# Reshaping a Minibinder's Interface with a DUF1854 Protein

The target is a DUF1854 domain-containing protein from the FCB group of bacteria, and the sequence used here may be a single domain of it. Its binding site is a largely nonpolar patch of strands, bordered by acidic side chains and by a loop that presents a phenylalanine and a proline.

Target sequence: MNLDAQQIKILKDEQGMKVRLNGETLPVDKVALAFPQSDPDRYVGLLDADGHEIGLIENPDKLDKESQDLLDRALREIYFVPTILEIRSVTSRGTSSQWEVVTDDGDRSFKIPDRDALNGSEAPALTITDESGKRYLIPDYWTMAREDREAIRDLLPDKVVRSRARRGARIR

The starting binder is a helical protein of 64 residues: SVDAELRRRLVESVLEDAIRTPSPLEVRIRGLSLLLKFAEDSGDEEATRVLRAAVDRLRAEAAR

Modelled complex:
């Protein structure tokens, strides 16, 4: 169902996000973008707990301000990948570690279960997935400050370790 | 024409995104269906044909 943004309201209470439409208030379990890379500012799907679509919002900019802010916050939690600018600490316990970092979207504190949470497929970039599924980006490990690099050296995927030699070979 | 080329590039970008994105299948189908309606209403027959094929493809996937 395509939702008329001028006739709906997004709400949030202690039980979570809800949408008011047609005089009813329905729980929203999940929000998702139809086109997260090519059109990330429009076409927002609202889904219920069974995974069925409640409706689609073509243009969130037409919602009231409170609804826009709630929806934007929910979407940023899913789709915005903060960039780690600085690592304040990484404290290990067994295979897990607690990270305290500074990002381009504020300070973050999170836990990873083991080193598999670090993805180096786009080395020298690192993508870290915390226990909640939230992702964080280090665009180039080798450009980080030495103390930041050393904080996570033992967690690095092999691809990132080997990418240092590739980077050095390109510079003349 | 420049307008036709820009429109074609937008449609191709959206189609690639809808095919490759991890977004829920129902949301992708709904988004493409809305774009299909816009293409039909504007009389853009090439965009209509391409978008209809993509919607049918994703609906077939959803039925599995």
């Amino acid at each position: 169902m395509n939702l008329d943004a001028q006739q709906i309201k997004i709400l949030k209470d202690e039980q979570g996000m809800k949408v008011r439409l047609n005089g009813e208030t329905l729980p929203v379990d999940k929000v998702a973008l139809a086109f997260p890379q090519s059109d990330p500012d429009r076409y927002v799907g609202l889904l219920d707990a069974d995974g069925h679509e409640i409706g689609l919002i073509e243009n969130p900019d037409k919602l009231d301000k409170e609804s826009q802010d709630l929806l934007d916050r929910a979407l940023r939690e899913i789709y915005f990948v903060p960039t780690i600018l600085e690592i304040r600490s990484v404290t290990s316990r067994g295979t897990s570690s607690q990270w305290e970092v500074v990002t381009d979207d504020g300070d973050r504190s999170f836990k990873i279960p083991d080193r598999d949470a670090l993805n180096g497929s786009e080395a020298p970039a690192l993508t870290i997935t915390d226990e909640s599924g939230k992702r964080y980006l280090i665009p180039d490990y080798w450009t980080m400050a030495r103390e930041d690099r050393e904080a996570i050296r033992d967690l690095l995927p092999d691809k990132v370790v080997r990418s240092r030699a590739r980077r050095g070979a390109r510079i003349r | 024409s420049v307008d036709a080329e820009l429109r074609r590039r937008l449609v191709e970008s959206v189609l690639e995104d809808a095919i490759r994105t991890p977004s829920p299948l129902e949301v992708r189908i709904r988004g493409l269906s809305l774009l299909l309606k816009f293409a039909e209403d504007s009389g853009d027959e090439e965009a209509t044909r391409v978008l209809r094929a993509a919607v049918d493809r994703l609906r077939a996937e959803a039925a599995r």

Helix 1 of the binder meets the target loop from F35 to S38, while helix 2 lies across the strands. All structures and binding effects described here are computed, and none of these binders has been made or assayed. Each design is compared with the template, meaning the best design up to that point.

## Helix 2 at the edge of the strands

The first design carries the substitution L34T. In the starting binder, L34 of helix 2 rests against target Y43 and E58. Computed binding goes up, and this design becomes the template. Threonine keeps both contacts and adds a hydrogen bond to target N2. A small side chain with a hydroxyl probably suits this polar rim better than a purely hydrocarbon one.

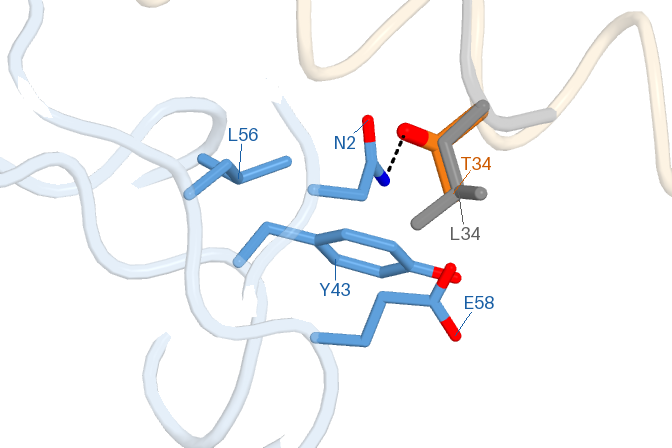
Binder L34T near target N2, Y43, L56 and E58, with the old side chain in gray, the new one in orange and target residues in blue. In every panel, a dashed line is a polar contact in that particular model; some don't hold up in repeat predictions, and the text doesn't count them.

## Helix 1 and the target loop

V14I enlarges a helix 1 valine that touches the ring of target F35. Computed binding hardly moves, so the template keeps valine. Isoleucine touches the same ring, and its extra carbon appears to find nothing further to do.

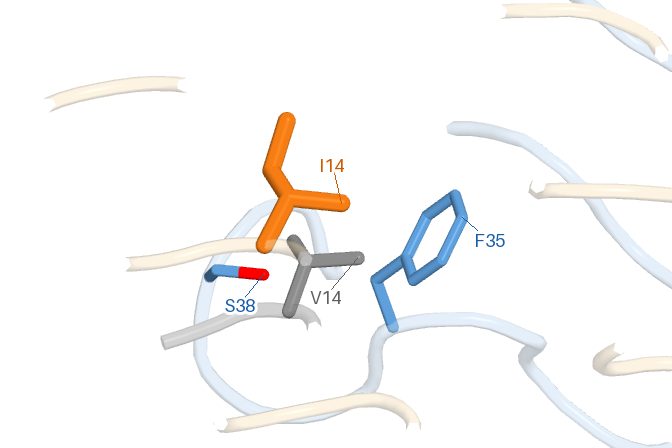
Binder V14I beside target F35 and S38.

One turn along the helix comes D17S. The aspartate lies against target F35, Q37 and S38, forming hydrogen bonds with the backbone of Q37 and S38 and with the S38 side chain. The predicted effect is strongly negative, and D17 stays. The variant cannot be placed reliably on the target, so its contacts are unknown. A carboxylate can accept hydrogen bonds from several donors in a loop at once, and a short, neutral serine probably cannot take over that role.

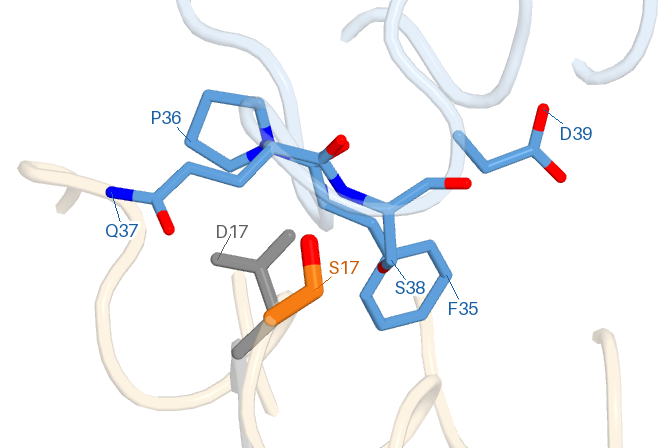
Binder D17S, overlaid on the template's pose, with the target loop from F35 to D39.

## Helix 2 and the loop leading into it

The next design combines P24A and R30Y. Binder P24 sits in the loop before helix 2, against target L47. Binder R30, in the helix, lies along target M1, E53 and L56 and forms a salt bridge with E53. Computed binding drops sharply, and neither substitution is kept. No dependable bound structure emerges. Losing proline's rigidity, losing the salt bridge or introducing a bulky ring could each be responsible, and this design cannot separate them.

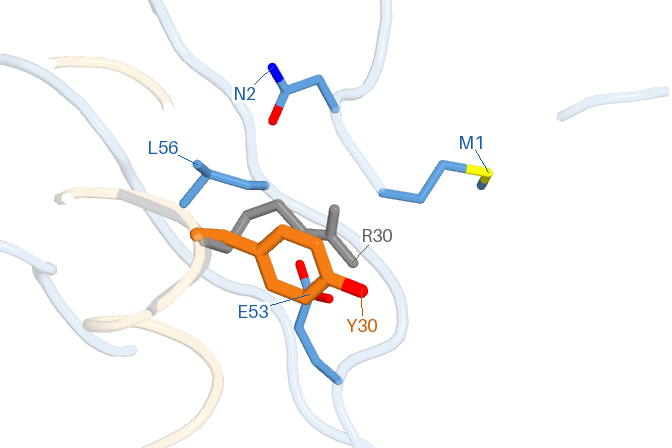
Binder R30Y among target M1, N2, E53 and L56.

R30A alone trims the same arginine, the partner of target M1, E53 and L56, to a methyl group. Computed binding goes down, so the template retains R30. Alanine reaches only L56. Elsewhere, binder V27 gains a contact with target A32, and binder E26 no longer sits close to the like charge of target E53. These shifts apparently do not make up for the lost salt bridge and packing.

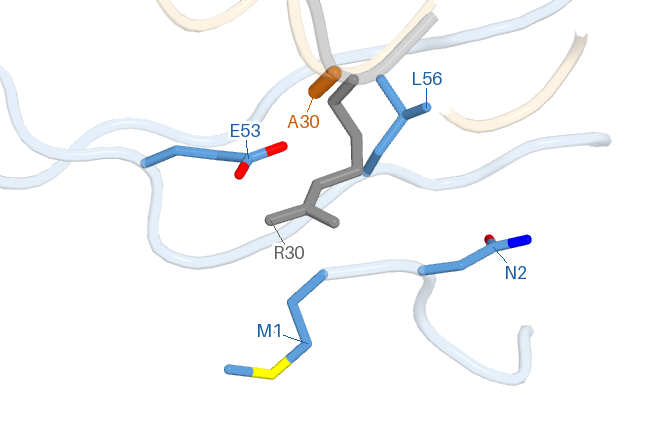
Binder R30A with target M1, N2, E53 and L56.

L32R replaces a helix 2 leucine that leans on target F35. The predicted effect is large and negative, and leucine is retained. The variant has no trustworthy placement on the target. Since binder V14, L32 and L35 all gather around F35, a charged side chain here plausibly spoils the nonpolar pocket that receives the ring, or disturbs the packing of the binder's own helices.

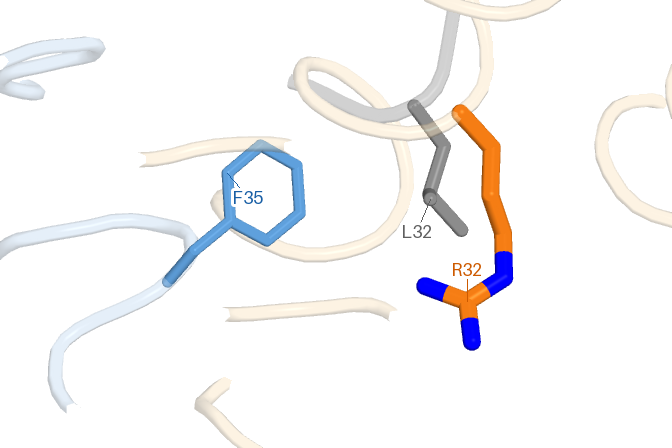
Binder L32R, overlaid on the template's pose, next to target F35.

V27L and T34F are made together. Binder V27 sits on target A34, G45 and L47, while binder T34 bonds to target N2 and touches Y43 and E58. Computed binding falls steeply, leaving the template as it is. The bound arrangement becomes uncertain. Both new side chains are larger and might hold helix 2 away from the strands, but the loss cannot be assigned to either one.

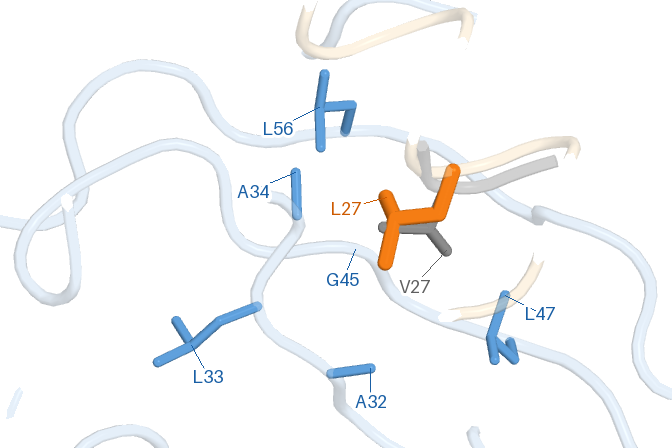
Binder V27L with target A32, L33, A34, G45, L47 and L56.

T34Y changes only the threonine that meets target N2, Y43 and E58. Computed binding goes far down, and T34 remains. Again the complex cannot be modelled with confidence. Leucine is accommodated here and threonine does better, so an aromatic ring is probably too bulky. This suggests that T34F could have hurt the previous design, although it does not show V27L to be harmless.

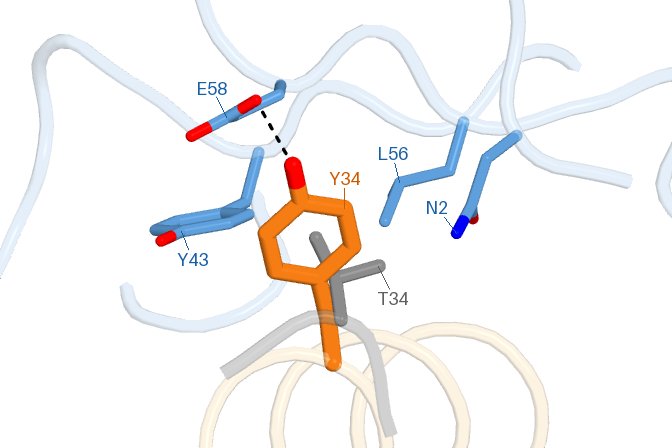
Binder T34Y near target N2, Y43, L56 and E58.

E26V alters a glutamate near the start of helix 2. It touches target E53 and forms a hydrogen bond with that residue's backbone, with the two negative charges close together. The predicted effect is positive, and V26 enters the template. Valine gives up the hydrogen bond but still touches E53, and binder V27 gains a contact with target A32. Relief from charge repulsion is likely worth more than the lost bond.

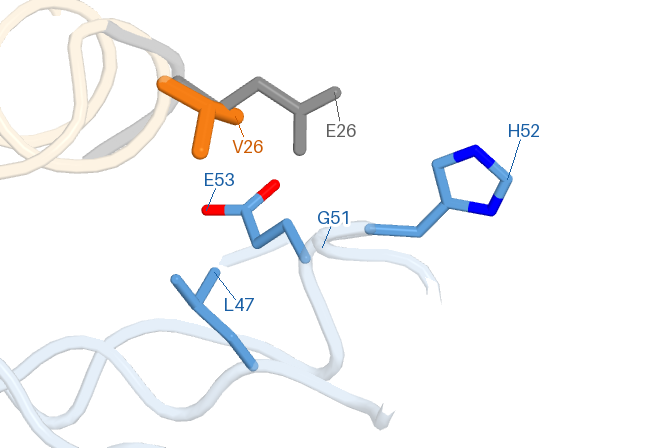
Binder E26V beside target L47, G51, H52 and E53.

Another design pairs T21S with L51Y. Binder T21, in the loop, touches target P36, whereas binder L51, in helix 3, makes no lasting contact with the target. Computed binding rises, and both substitutions are carried forward. S21 still touches P36, and Y51 finds no steady partner on the target. The contacts do not explain the gain, and neither substitution can be credited alone.

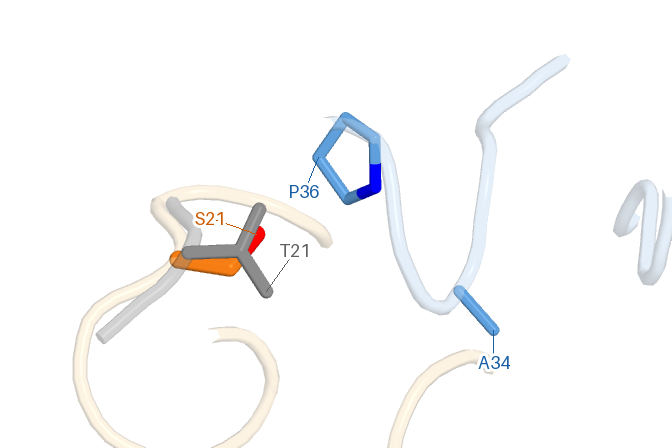
Binder T21S next to target A34 and P36.

## The target's acidic rim

R30K puts a different positive residue in place of the arginine that spans target M1, E53 and L56. The predicted effect is negative, so arginine stays. Lysine touches the same residues but does not form the salt bridge with E53. Charge alone seems insufficient: arginine's longer reach and flat guanidinium group probably meet the carboxylate in a way that lysine's amine does not.

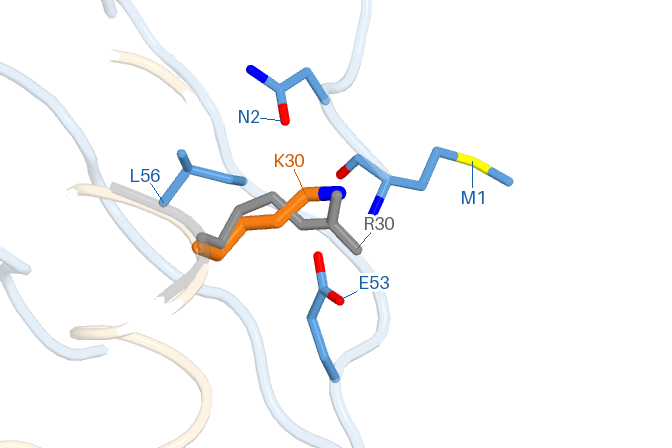
Binder R30K among target M1, N2, E53 and L56.

F38K and R59E come as a pair. Binder F38, in helix 2, only grazes target Y43 and E58, and binder R59, in helix 3, has no persistent target contact. Computed binding is essentially level, and the template is unchanged. K38 forms a salt bridge with target E58, but binder T34 loses its contact with that glutamate. Binder E59, like the arginine before it, does not steadily engage the target.

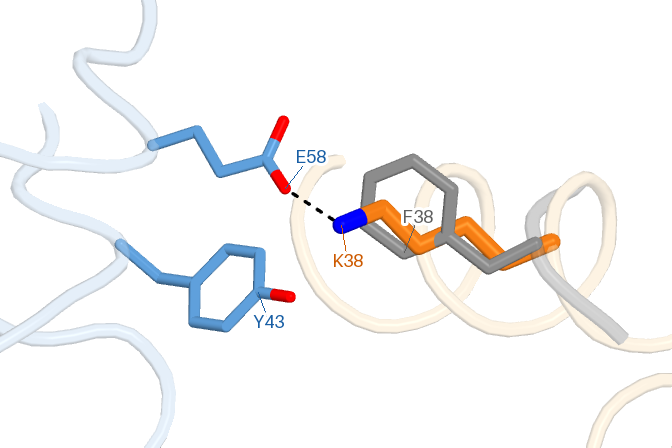
Binder F38K, from the paired design, with target Y43 and E58.

F38K is then made alone, replacing the same light contact with target Y43 and E58. The predicted effect is neutral, and F38 is kept. The salt bridge again appears as binder T34 loses touch with E58, and the similar outcome suggests that R59E matters little. The two contacts may offset each other, or an ion pair at the rim may gain little over leaving both charges in water.

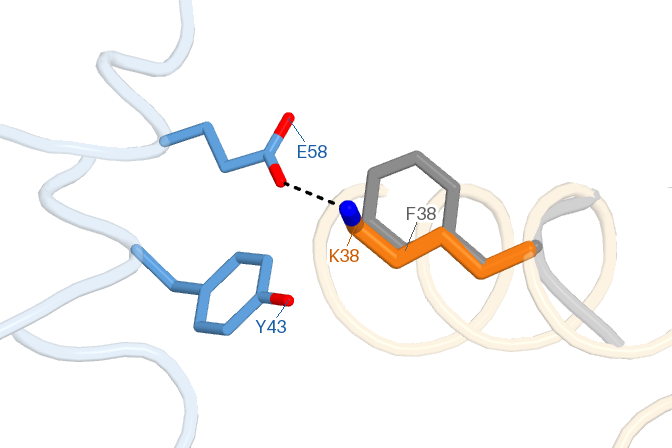
Binder F38K as a single substitution, with target Y43 and E58.

R30N puts a short, neutral amide where arginine pairs with target E53 and lies against M1 and L56. Computed binding goes down markedly, and the template holds. Asparagine touches E53 and forms a hydrogen bond with it, but loses the salt bridge, M1 and L56. Binder S23 gains a hydrogen bond to target Y79, and binder F38 settles against target E58 as T34 leaves it. Together, the single substitutions at position 30 suggest that both the ion pair and the packing matter. Asparagine may fare worse than alanine because it also gives up L56 and is less suited to a helix.

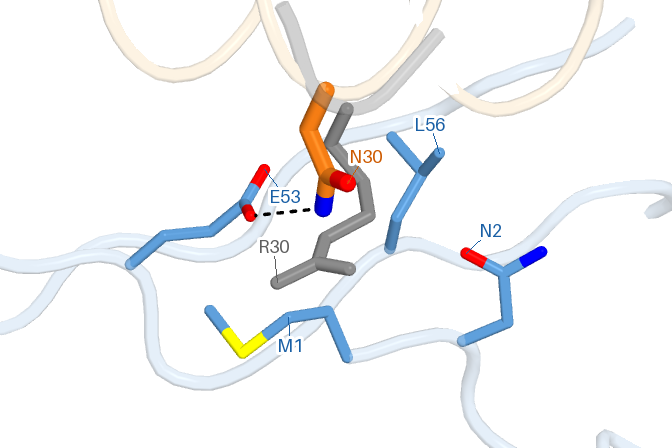
Binder R30N with target M1, N2, E53 and L56.

## Around target F35

V14I is now combined with L25I. Binder V14 touches target F35, while binder L25, in helix 2, has no regular target partner. There is little change in computed binding, and neither substitution is adopted. I14 still meets F35, and I25 gains no steady contact. Binder P24 picks up target K30 while binder V26 loses target E53, shifts that appear minor or mutually cancelling.

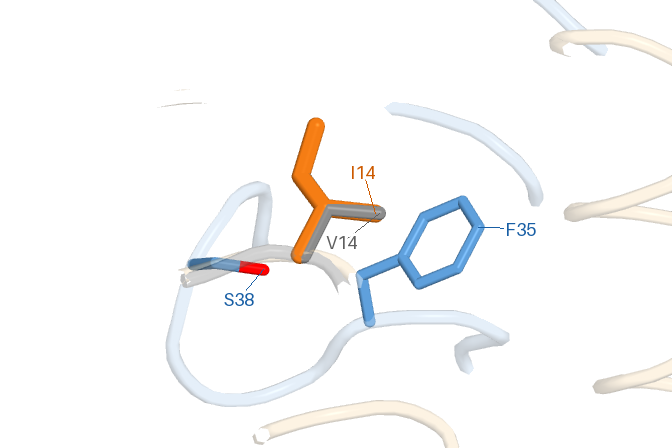
Binder V14I, from the design that includes L25I, beside target F35 and S38.

V14I is also paired with D17E, changing both the valine on target F35 and the aspartate bonded to target Q37 and S38. Computed binding stays about the same, so V14 and D17 remain. I14 keeps its contact, and E17 preserves the hydrogen bonds while lying against target F35, P36 and Q37. Binder S13 gains hydrogen bonds to target S38, and binder A18 loses contact with F35. Set beside D17S, this result suggests that the carboxylate matters more than the exact length of its side chain.

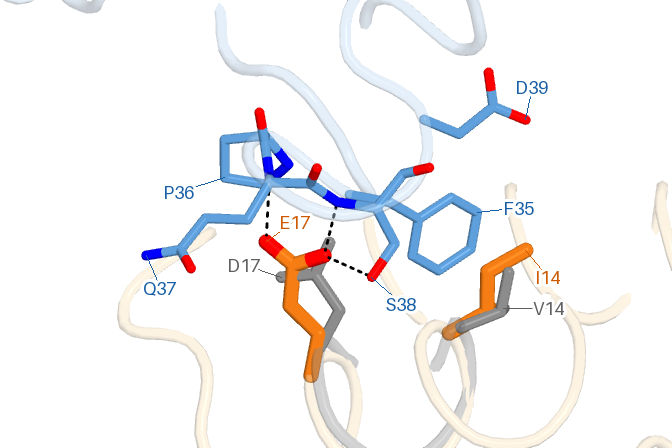
Binder D17E and V14I along the target loop from F35 to D39.

## The interface as a whole

The best design carries T21S, E26V, L34T and L51Y, and its computed binding is far above that of the starting binder.

Final sequence: SVDAELRRRLVESVLEDAIRSPSPLVVRIRGLSTLLKFAEDSGDEEATRVYRAAVDRLRAEAAR

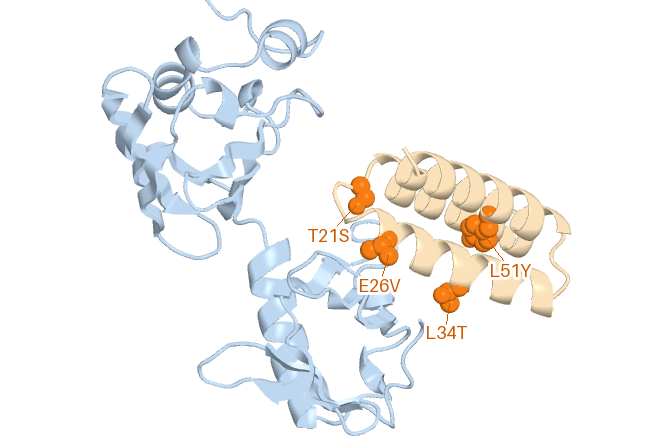
The final complex, with the target in pale blue, the binder in pale orange and the side chains that differ from the start as orange spheres.

At the target loop, the predictions favor a nonpolar pocket around F35, built from binder V14, A18, L32 and L35, together with a carboxylate at binder position 17 to bond with target Q37 and S38. Isoleucine is tolerated at position 14, as is glutamate at 17 in its company. In the best design, binder S21 touches target P36, binder S23 bonds to the backbone of target L33, and binder P24 and V27 cover the strands, although the individual contributions of these residues are not isolated.

Along helix 2, the predictions favor arginine at position 30, where it pairs with target E53 and lies against M1 and L56. They also favor an uncharged valine at 26 and a small, polar threonine at 34, within reach of target N2. An added salt bridge from binder position 38 brings no predicted benefit. The features to avoid on the binder, by these predictions, are serine at 17, a negative charge at 26, a shorter replacement for arginine at 30, arginine at 32 and an aromatic ring at 34.